Q: How does a nanobody grip a site where oily and aromatic side chains lie among polar and acidic ones? The target is an HPt domain-containing protein from a Marinilabiliales bacterium.

Target: MKLINDQSFNESFSYFDKEIVVEIIDIFLNEYEERLSTIKKSIDELDFQNLKFHAHSLKGVVANFSAPKVQDIAKQLENKGTDSINENLHEDFQELDKLVRTMVDEISVLRENYV

Starting nanobody: EVQLVESGGGLVQPGGSLRLSCAASGRSISDFTTGWYRQAPGKGRELVAGITRDYGFTGYADSVKGRFTISRDNAKNTLYLQMNSLRPEDTAVYYCAFLKSSVYYFGVELMDYWGQGTLVTVSS

Co-folded model of the target and the binder:
């Protein structure tokens, strides 16, 4: 299943030179594993404030790449952090991790259009 | 909160230049994604140019690319738009707007704060 809407992706980045789009993509490619690790740590520790903060941050970053399903799972974790809900957090994280890594694969392909 | 005041608009001949200023007060300009927008009579408001909060990436509408330059001066808390090679179709009210977010998107619908606007008329 394709996570990124290519038309929306290209429209969002149409205002930037191609070299800038590559740089924006590469920032995320260099950060995503640490972002996932930090969210997992927040869940393992039941640190709901940090879960809310880091899920919110990831949701915002992902919005740049036109991947609504990834935004939705990040929003679910943000909401659970906000409401201190200790239900299915590990399952939600496993979904997030899978979808983010799939999105990373898709972004890597899209990146070639801007090189 | 932040207040935005544009200046520098006026009447100019085709091919001329103007520099617009957007003076911000209340908060540092470095806290925001910032942009210039314009609205021609009877038309919707559209992006002209933007600078992202993080990393300072600049983006431009195709219609102004190569002619307009956005910049900011953090010490003066001011956003600028240098407009060169002006055309009649650049005639519009120009607005600055600030967004308190780290996104790399300049959509009109996302902006939190707006200035009052400054009129630019490009006419023979």
């Amino acid at each position: 299943m394709k996570l990124i809407n290519d038309q929306s992706f290209n429209e969002s980045f149409s205002y930037f030179d191609k070299e800038i789009v590559v740089e924006i993509i590469d920032i995320f490619l260099n950060e995503y594993e640490e972002r996932l690790s930090t969210i997992k740590k927040s869940i393992d520790e039941l640190d709901f404030q940090n879960l809310k903060f880091h899920a919110h941050s990831l949701k915002g970053v992902v919005a740049n790449f036109s991947a609504p399903k990834v935004q939705d799972i990040a929003k679910q974790l943000e909401n659970k952090g906000t409401d201190s809900i200790n239900e299915n957090l590990h399952e939600d994280f496993q979904e997030l991790d899978k979808l983010v890594r799939t999105m990373v694969d898709e972004i890597s392909v899209l990146r070639e259009n801007y090189v | 909160e932040v207040q935005l005041v544009e200046s520098g608009g006026g009447l100019v001949q085709p091919g001329g230049s103007l520099r617009l200023s957007c003076a911000a007060s209340g908060r540092s300009i470095s806290d925001f994604t910032t942009g210039w927008y314009r609205q021609a009579p009877g038309k919707g408001r559209e992006l002209v140019a933007g600078i992202t909060r993080d990393y300072g990436f600049t983006g431009y509408a195709d219609s102004v690319k190569g002619r307009f330059t956005i910049s900011r001066d953090n010490a003066k808390n001011t956003l600028y738009l240098q407009m060169n090679s002006l055309r009649p179709e650049d005639t519009a009210v120009y607005y600055c707007a600030f967004l308190k977010s780290s996104v790399y998107y300049f959509g009109v619908e996302l902006m939190d704060y707006w200035g009052q606007g400054t009129l630019v008329t490009v006419s023979s």

A: It needs to cover the hydrophobic surface while leaving polar groups with partners. Every structure and outcome here is computed, not measured, and numbering runs sequentially along each chain.

Initially, the binder's CDR2 residues T52, Y55 and F57 and CDR3 residues Y104 and F106 meet a patch formed by target F16, I20, I24 and I27. In the framework, L47 rests on target Y15, Y60 makes a backbone hydrogen bond with it, and K65 forms a salt bridge with target D17.

Q: Is the F57->M/T58->Y/Y105->L variant a weaker or stronger partner?

A: Much weaker, by prediction, with no reliable pose. Binder F57 covers target F16, I20, E23, I24 and I27, while T58 and Y105 only graze the target. Losing that broad ring may matter, but the edits aren't separated.

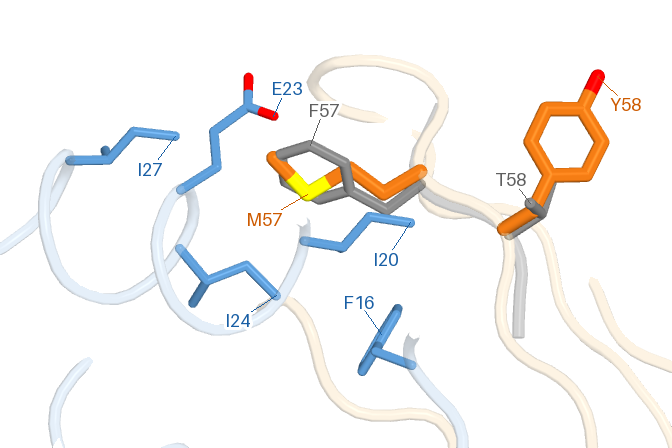
F57->M/T58->Y near target F16, I20 and I24, with old side chains gray, new ones orange and target residues blue. The close-ups each come from a single predicted structure, whose polar contacts are dashed; the text goes by what most predictions agree on, which may be fewer bonds.

Q: What's the likely effect of T58->L/G59->N/Y104->L?

A: Likely a large loss in binding, with no trustworthy pose. Binder Y104 lies against target F16, I24 and N64 and hydrogen-bonds to N64. Leucine may not fill that space, though larger residues at 58 and 59 could also crowd the target's loop.

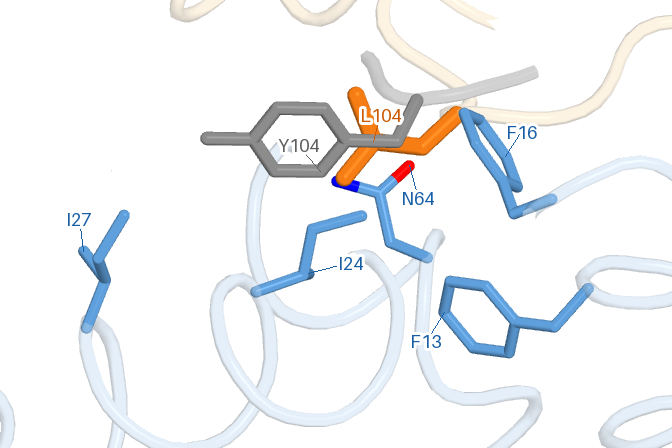
Y104->L beside target F16, I24 and N64.

Q: Can you tell me whether S102->N improves or worsens binding?

A: Neither; the prediction looks neutral. Both polar residues merely brush target N64 from CDR3, and the starting design remains the running best.

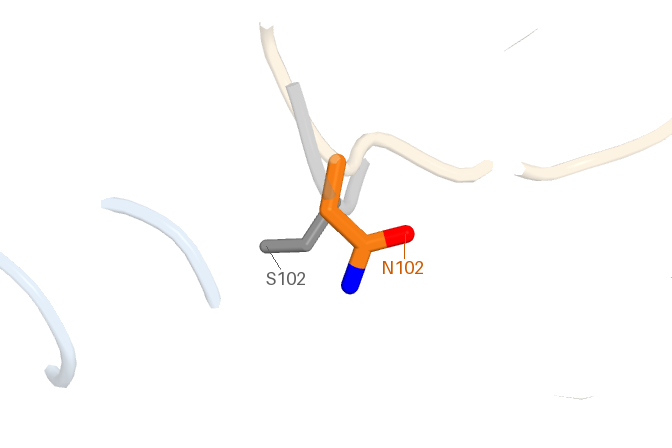
S102->N, with no target residue close enough to draw.

Q: Is Y55->I/F57->S/F106->L predicted to bind more strongly?

A: No, far more weakly, and its placement is uncertain. The binder gives up Y55 on target I27, F106 on target F16 and F57 across the patch. Serine offers little hydrophobic cover, but no single edit can be blamed.

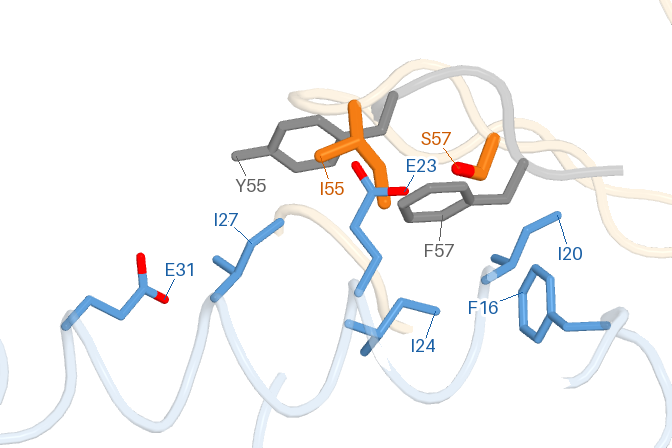
F57->S/Y55->I near target F16, I24 and I27.

Q: Does Y55->M/T58->G/V103->A make a weaker or stronger partner?

A: Much weaker in the model, which finds no convincing pose. Of these binder residues, only Y55 has substantial contact, with target I27. Glycine might loosen CDR2, but the contacts leave the cause open.

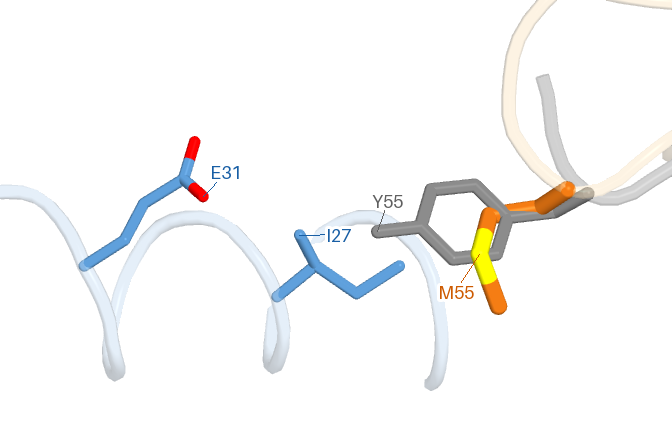
Y55->M near target I27 and E31.

Q: What's the likely effect of D54->L/V103->T/Y104->V?

A: Likely a steep loss, without a dependable pose. Binder D54 has no lasting contact and V103 only slight ones, so suspicion falls on valine, which lacks tyrosine's reach toward target F16 and I24.

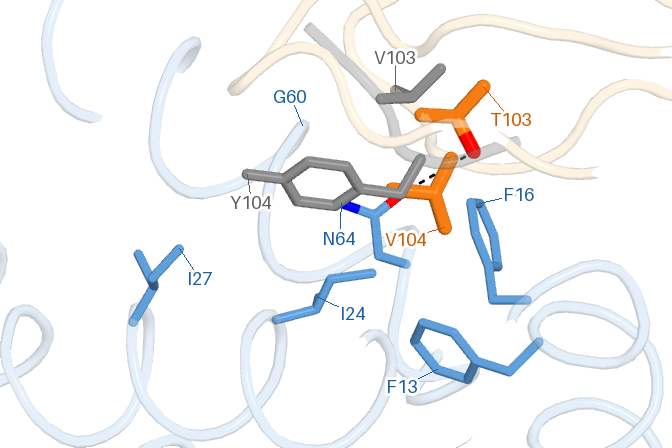
Y104->V/V103->T near target F16, I24 and N64.

Q: Does T58->A/Y104->G/F106->L improve or worsen binding?

A: It greatly worsens predicted binding, and no pose is credible. Both binder rings on target F16 in CDR3 disappear, and glycine leaves no side chain at 104, plausibly exposing the patch.

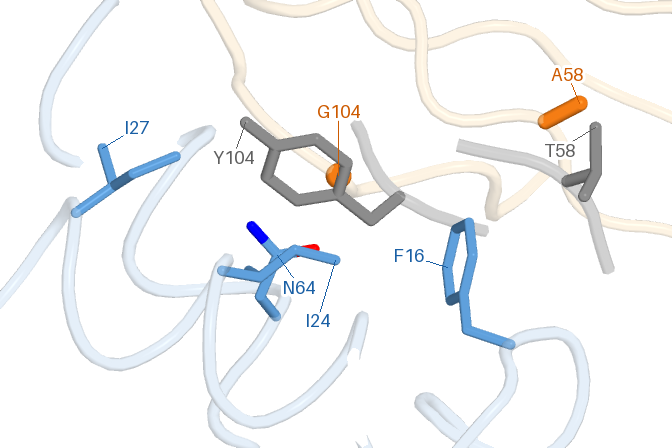
Y104->G/T58->A near target F16, I24 and N64.

Q: Is F57->K predicted to bind more strongly?

A: No, far more weakly, with no settled pose. This edit isolates position 57. Lysine could in principle pair with target E23, but the surrounding surface is hydrophobic and probably favors a flat ring over a charge.

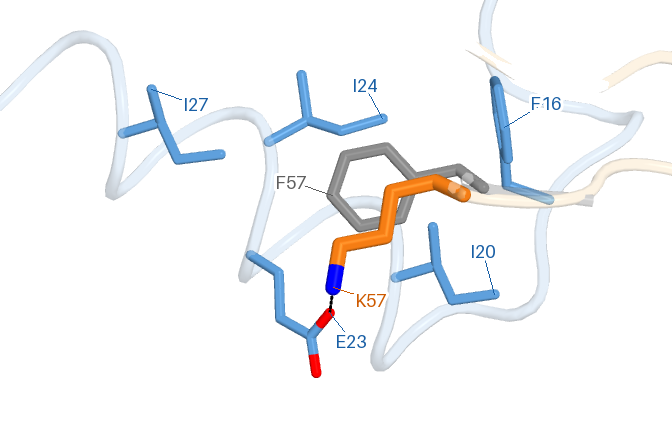
F57->K beside target F16, I20, E23, I24 and I27.

Q: Is the Y104->R variant a weaker or stronger partner?

A: Weaker, the model suggests. Arginine keeps the backbone hydrogen bond to target N64, but leans on target A63 instead of F16 and I24. That bond apparently cannot replace the ring's packing.

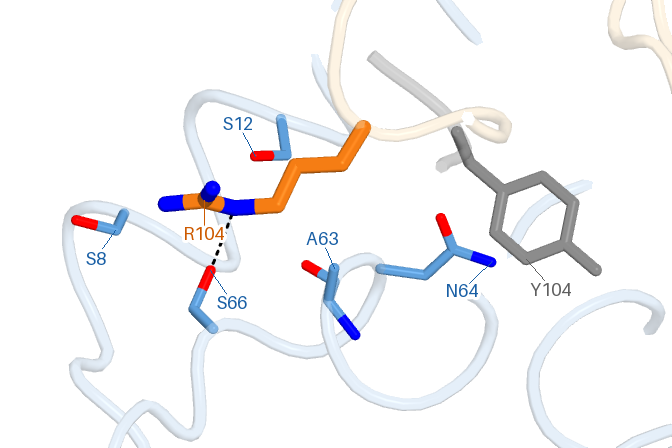
Y104->R near target A63 and N64, with the old binder laid onto the new pose.

Q: What's the likely effect of T34->M?

A: Likely no real change. Neither side chain makes sustained contact with the target from this CDR1 position, so the edit is left behind.

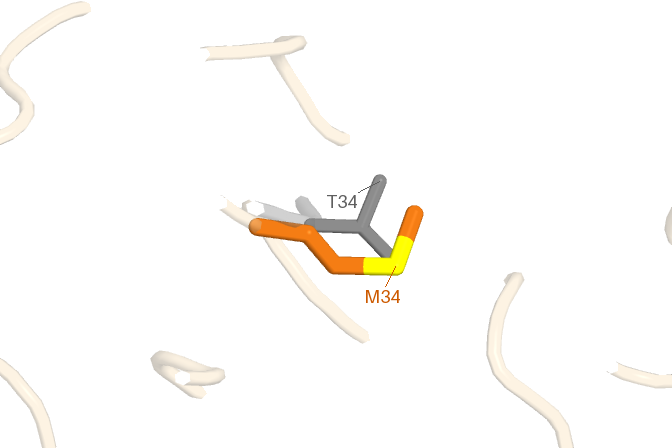
T34->M, with no target residue near enough to show.

Q: Can you tell me whether L99->K/S102->N/F106->L improves or worsens binding?

A: It improves predicted binding and becomes the running best. Binder N102 now makes a backbone hydrogen bond to target N64, and Y104 gains target F13. L106 only skims target F16, and position 99 stays off the interface. CDR3 may be seated differently, but S102->N alone looks neutral, so the credit belongs to the combination.

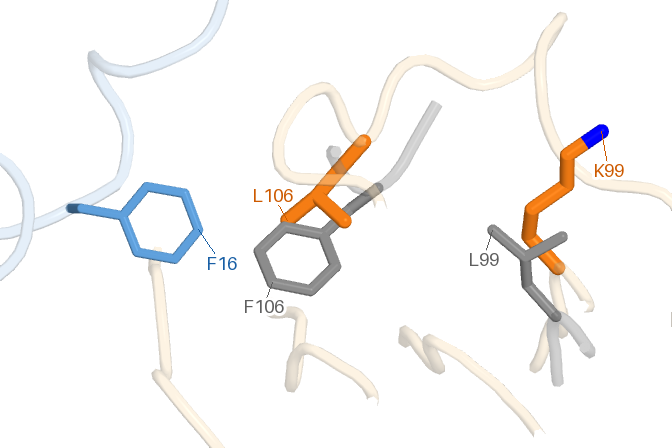
F106->L/L99->K, shown with target F16.

Q: Is Y55->N predicted to bind more strongly than that design?

A: Yes, and it joins the running best. Asparagine largely gives up tyrosine's contact with target I27, while binder Y105 gains packing on target E11. A smaller, polar residue may let the binder settle differently, though the contacts don't establish how.

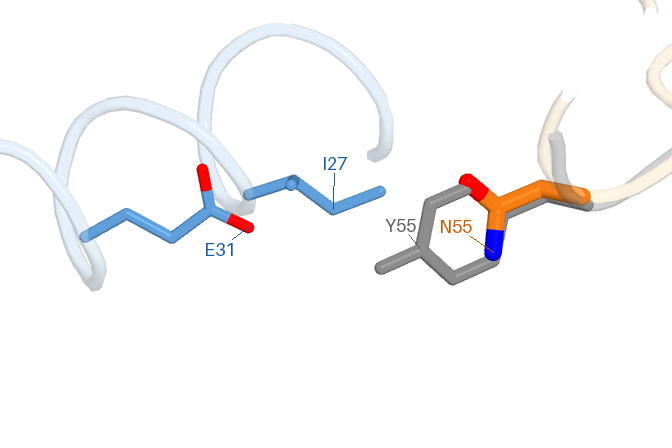
Y55->N near target I27 and E31.

Q: Is V103->L/Y104->S/Y105->I a weaker or stronger partner?

A: Far weaker by prediction, with no clear pose. By now binder Y104 covers target F13, F16, I24 and N64, and Y105 lies on target E11 and S12. Removing both rings probably strips away much of CDR3's grip.

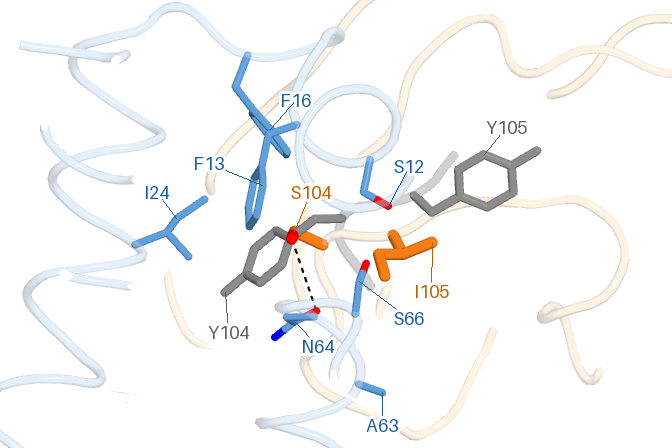
Y104->S/Y105->I near target S12, F13, F16 and N64.

Q: What's the likely effect of F57->T/Y105->P/L106->N?

A: Likely a heavy loss, and the pose is unresolved. Threonine is small for F57's place on target I20, E23, I24 and I27, while proline removes Y105's ring and constrains CDR3. Either could contribute.

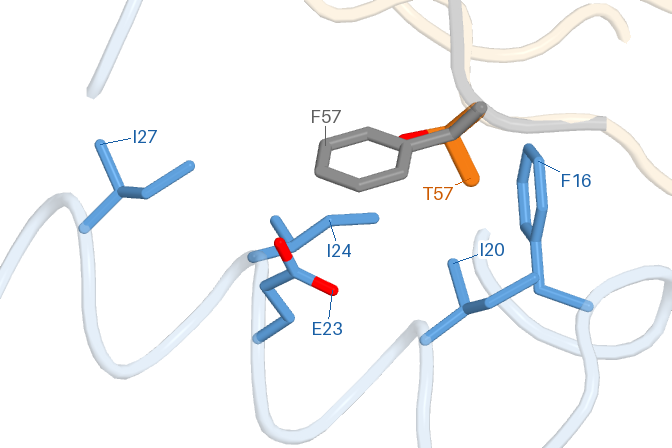
F57->T near target I20, I24 and I27, with the variant laid onto the earlier design's pose.

Q: Does G59->S/V103->L/Y105->W improve or worsen binding?

A: It sharply worsens predicted binding, despite added packing. Binder S59 presses on target Y15 and F16, L103 on target A63 and N64, and W105 on target S12 and Y15, leaving E11. Binder N102 loses its hydrogen bond to target N64, so the extra bulk may displace CDR3.

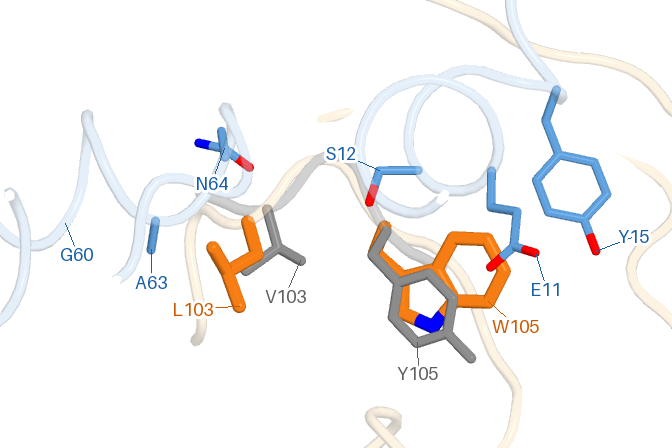
Y105->W/V103->L near target S12, Y15, A63 and N64.

Q: Is G59->S/Y104->I/L106->T predicted to bind more strongly?

A: No, far more weakly, with no secure pose. Binder G59 and L106 make only glancing contacts. Isoleucine is hydrophobic but may not reproduce Y104's fit against target F13 and F16, although serine at 59 could also contribute.

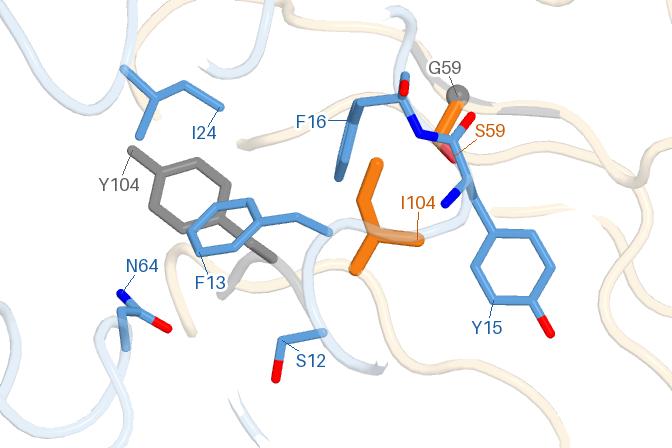
Y104->I/G59->S near target F13, Y15 and F16, with the variant laid onto the earlier design's pose.

Q: Which design comes out best overall?

A: The one carrying Y55->N/L99->K/S102->N/F106->L. It is predicted to bind far better than the start, with a confidently modelled interface.

Final nanobody: EVQLVESGGGLVQPGGSLRLSCAASGRSISDFTTGWYRQAPGKGRELVAGITRDNGFTGYADSVKGRFTISRDNAKNTLYLQMNSLRPEDTAVYYCAFKKSNVYYLGVELMDYWGQGTLVTVSS

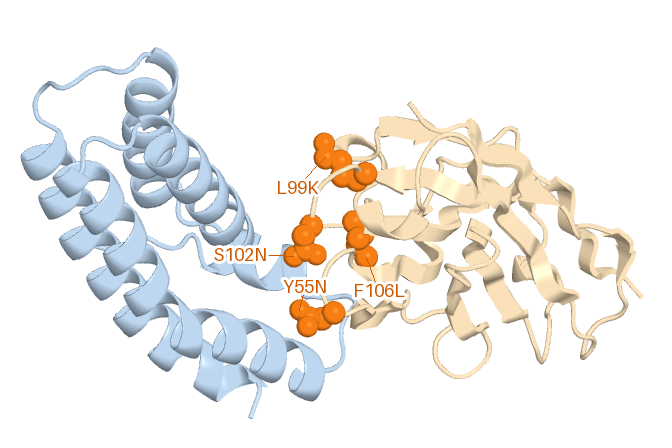
The whole final complex, with the target pale blue, the binder pale orange and side chains differing from the start as orange spheres.

Q: What does this target want from a binder?

A: The predictions favor aromatic rings at binder 57, over target I20, E23, I24 and I27, and at binder 104, against target F13, F16 and I24. Every variant replacing either fares worse, and positive charge at each does so on its own.

Around them, the favored design has Y105 on target E11 and S12, backbone hydrogen bonds from N102 and Y104 to target N64, and a small polar asparagine at 55. Leucine suffices at 106 in this combination. Binder L47, T52, Y60 and K65 hold the target's Y15, F16 and D17 loop throughout, though they are never varied. The predictions discourage shrinking the central rings or adding bulk at 59, 103 and 105 together, since more contact need not mean a better fit.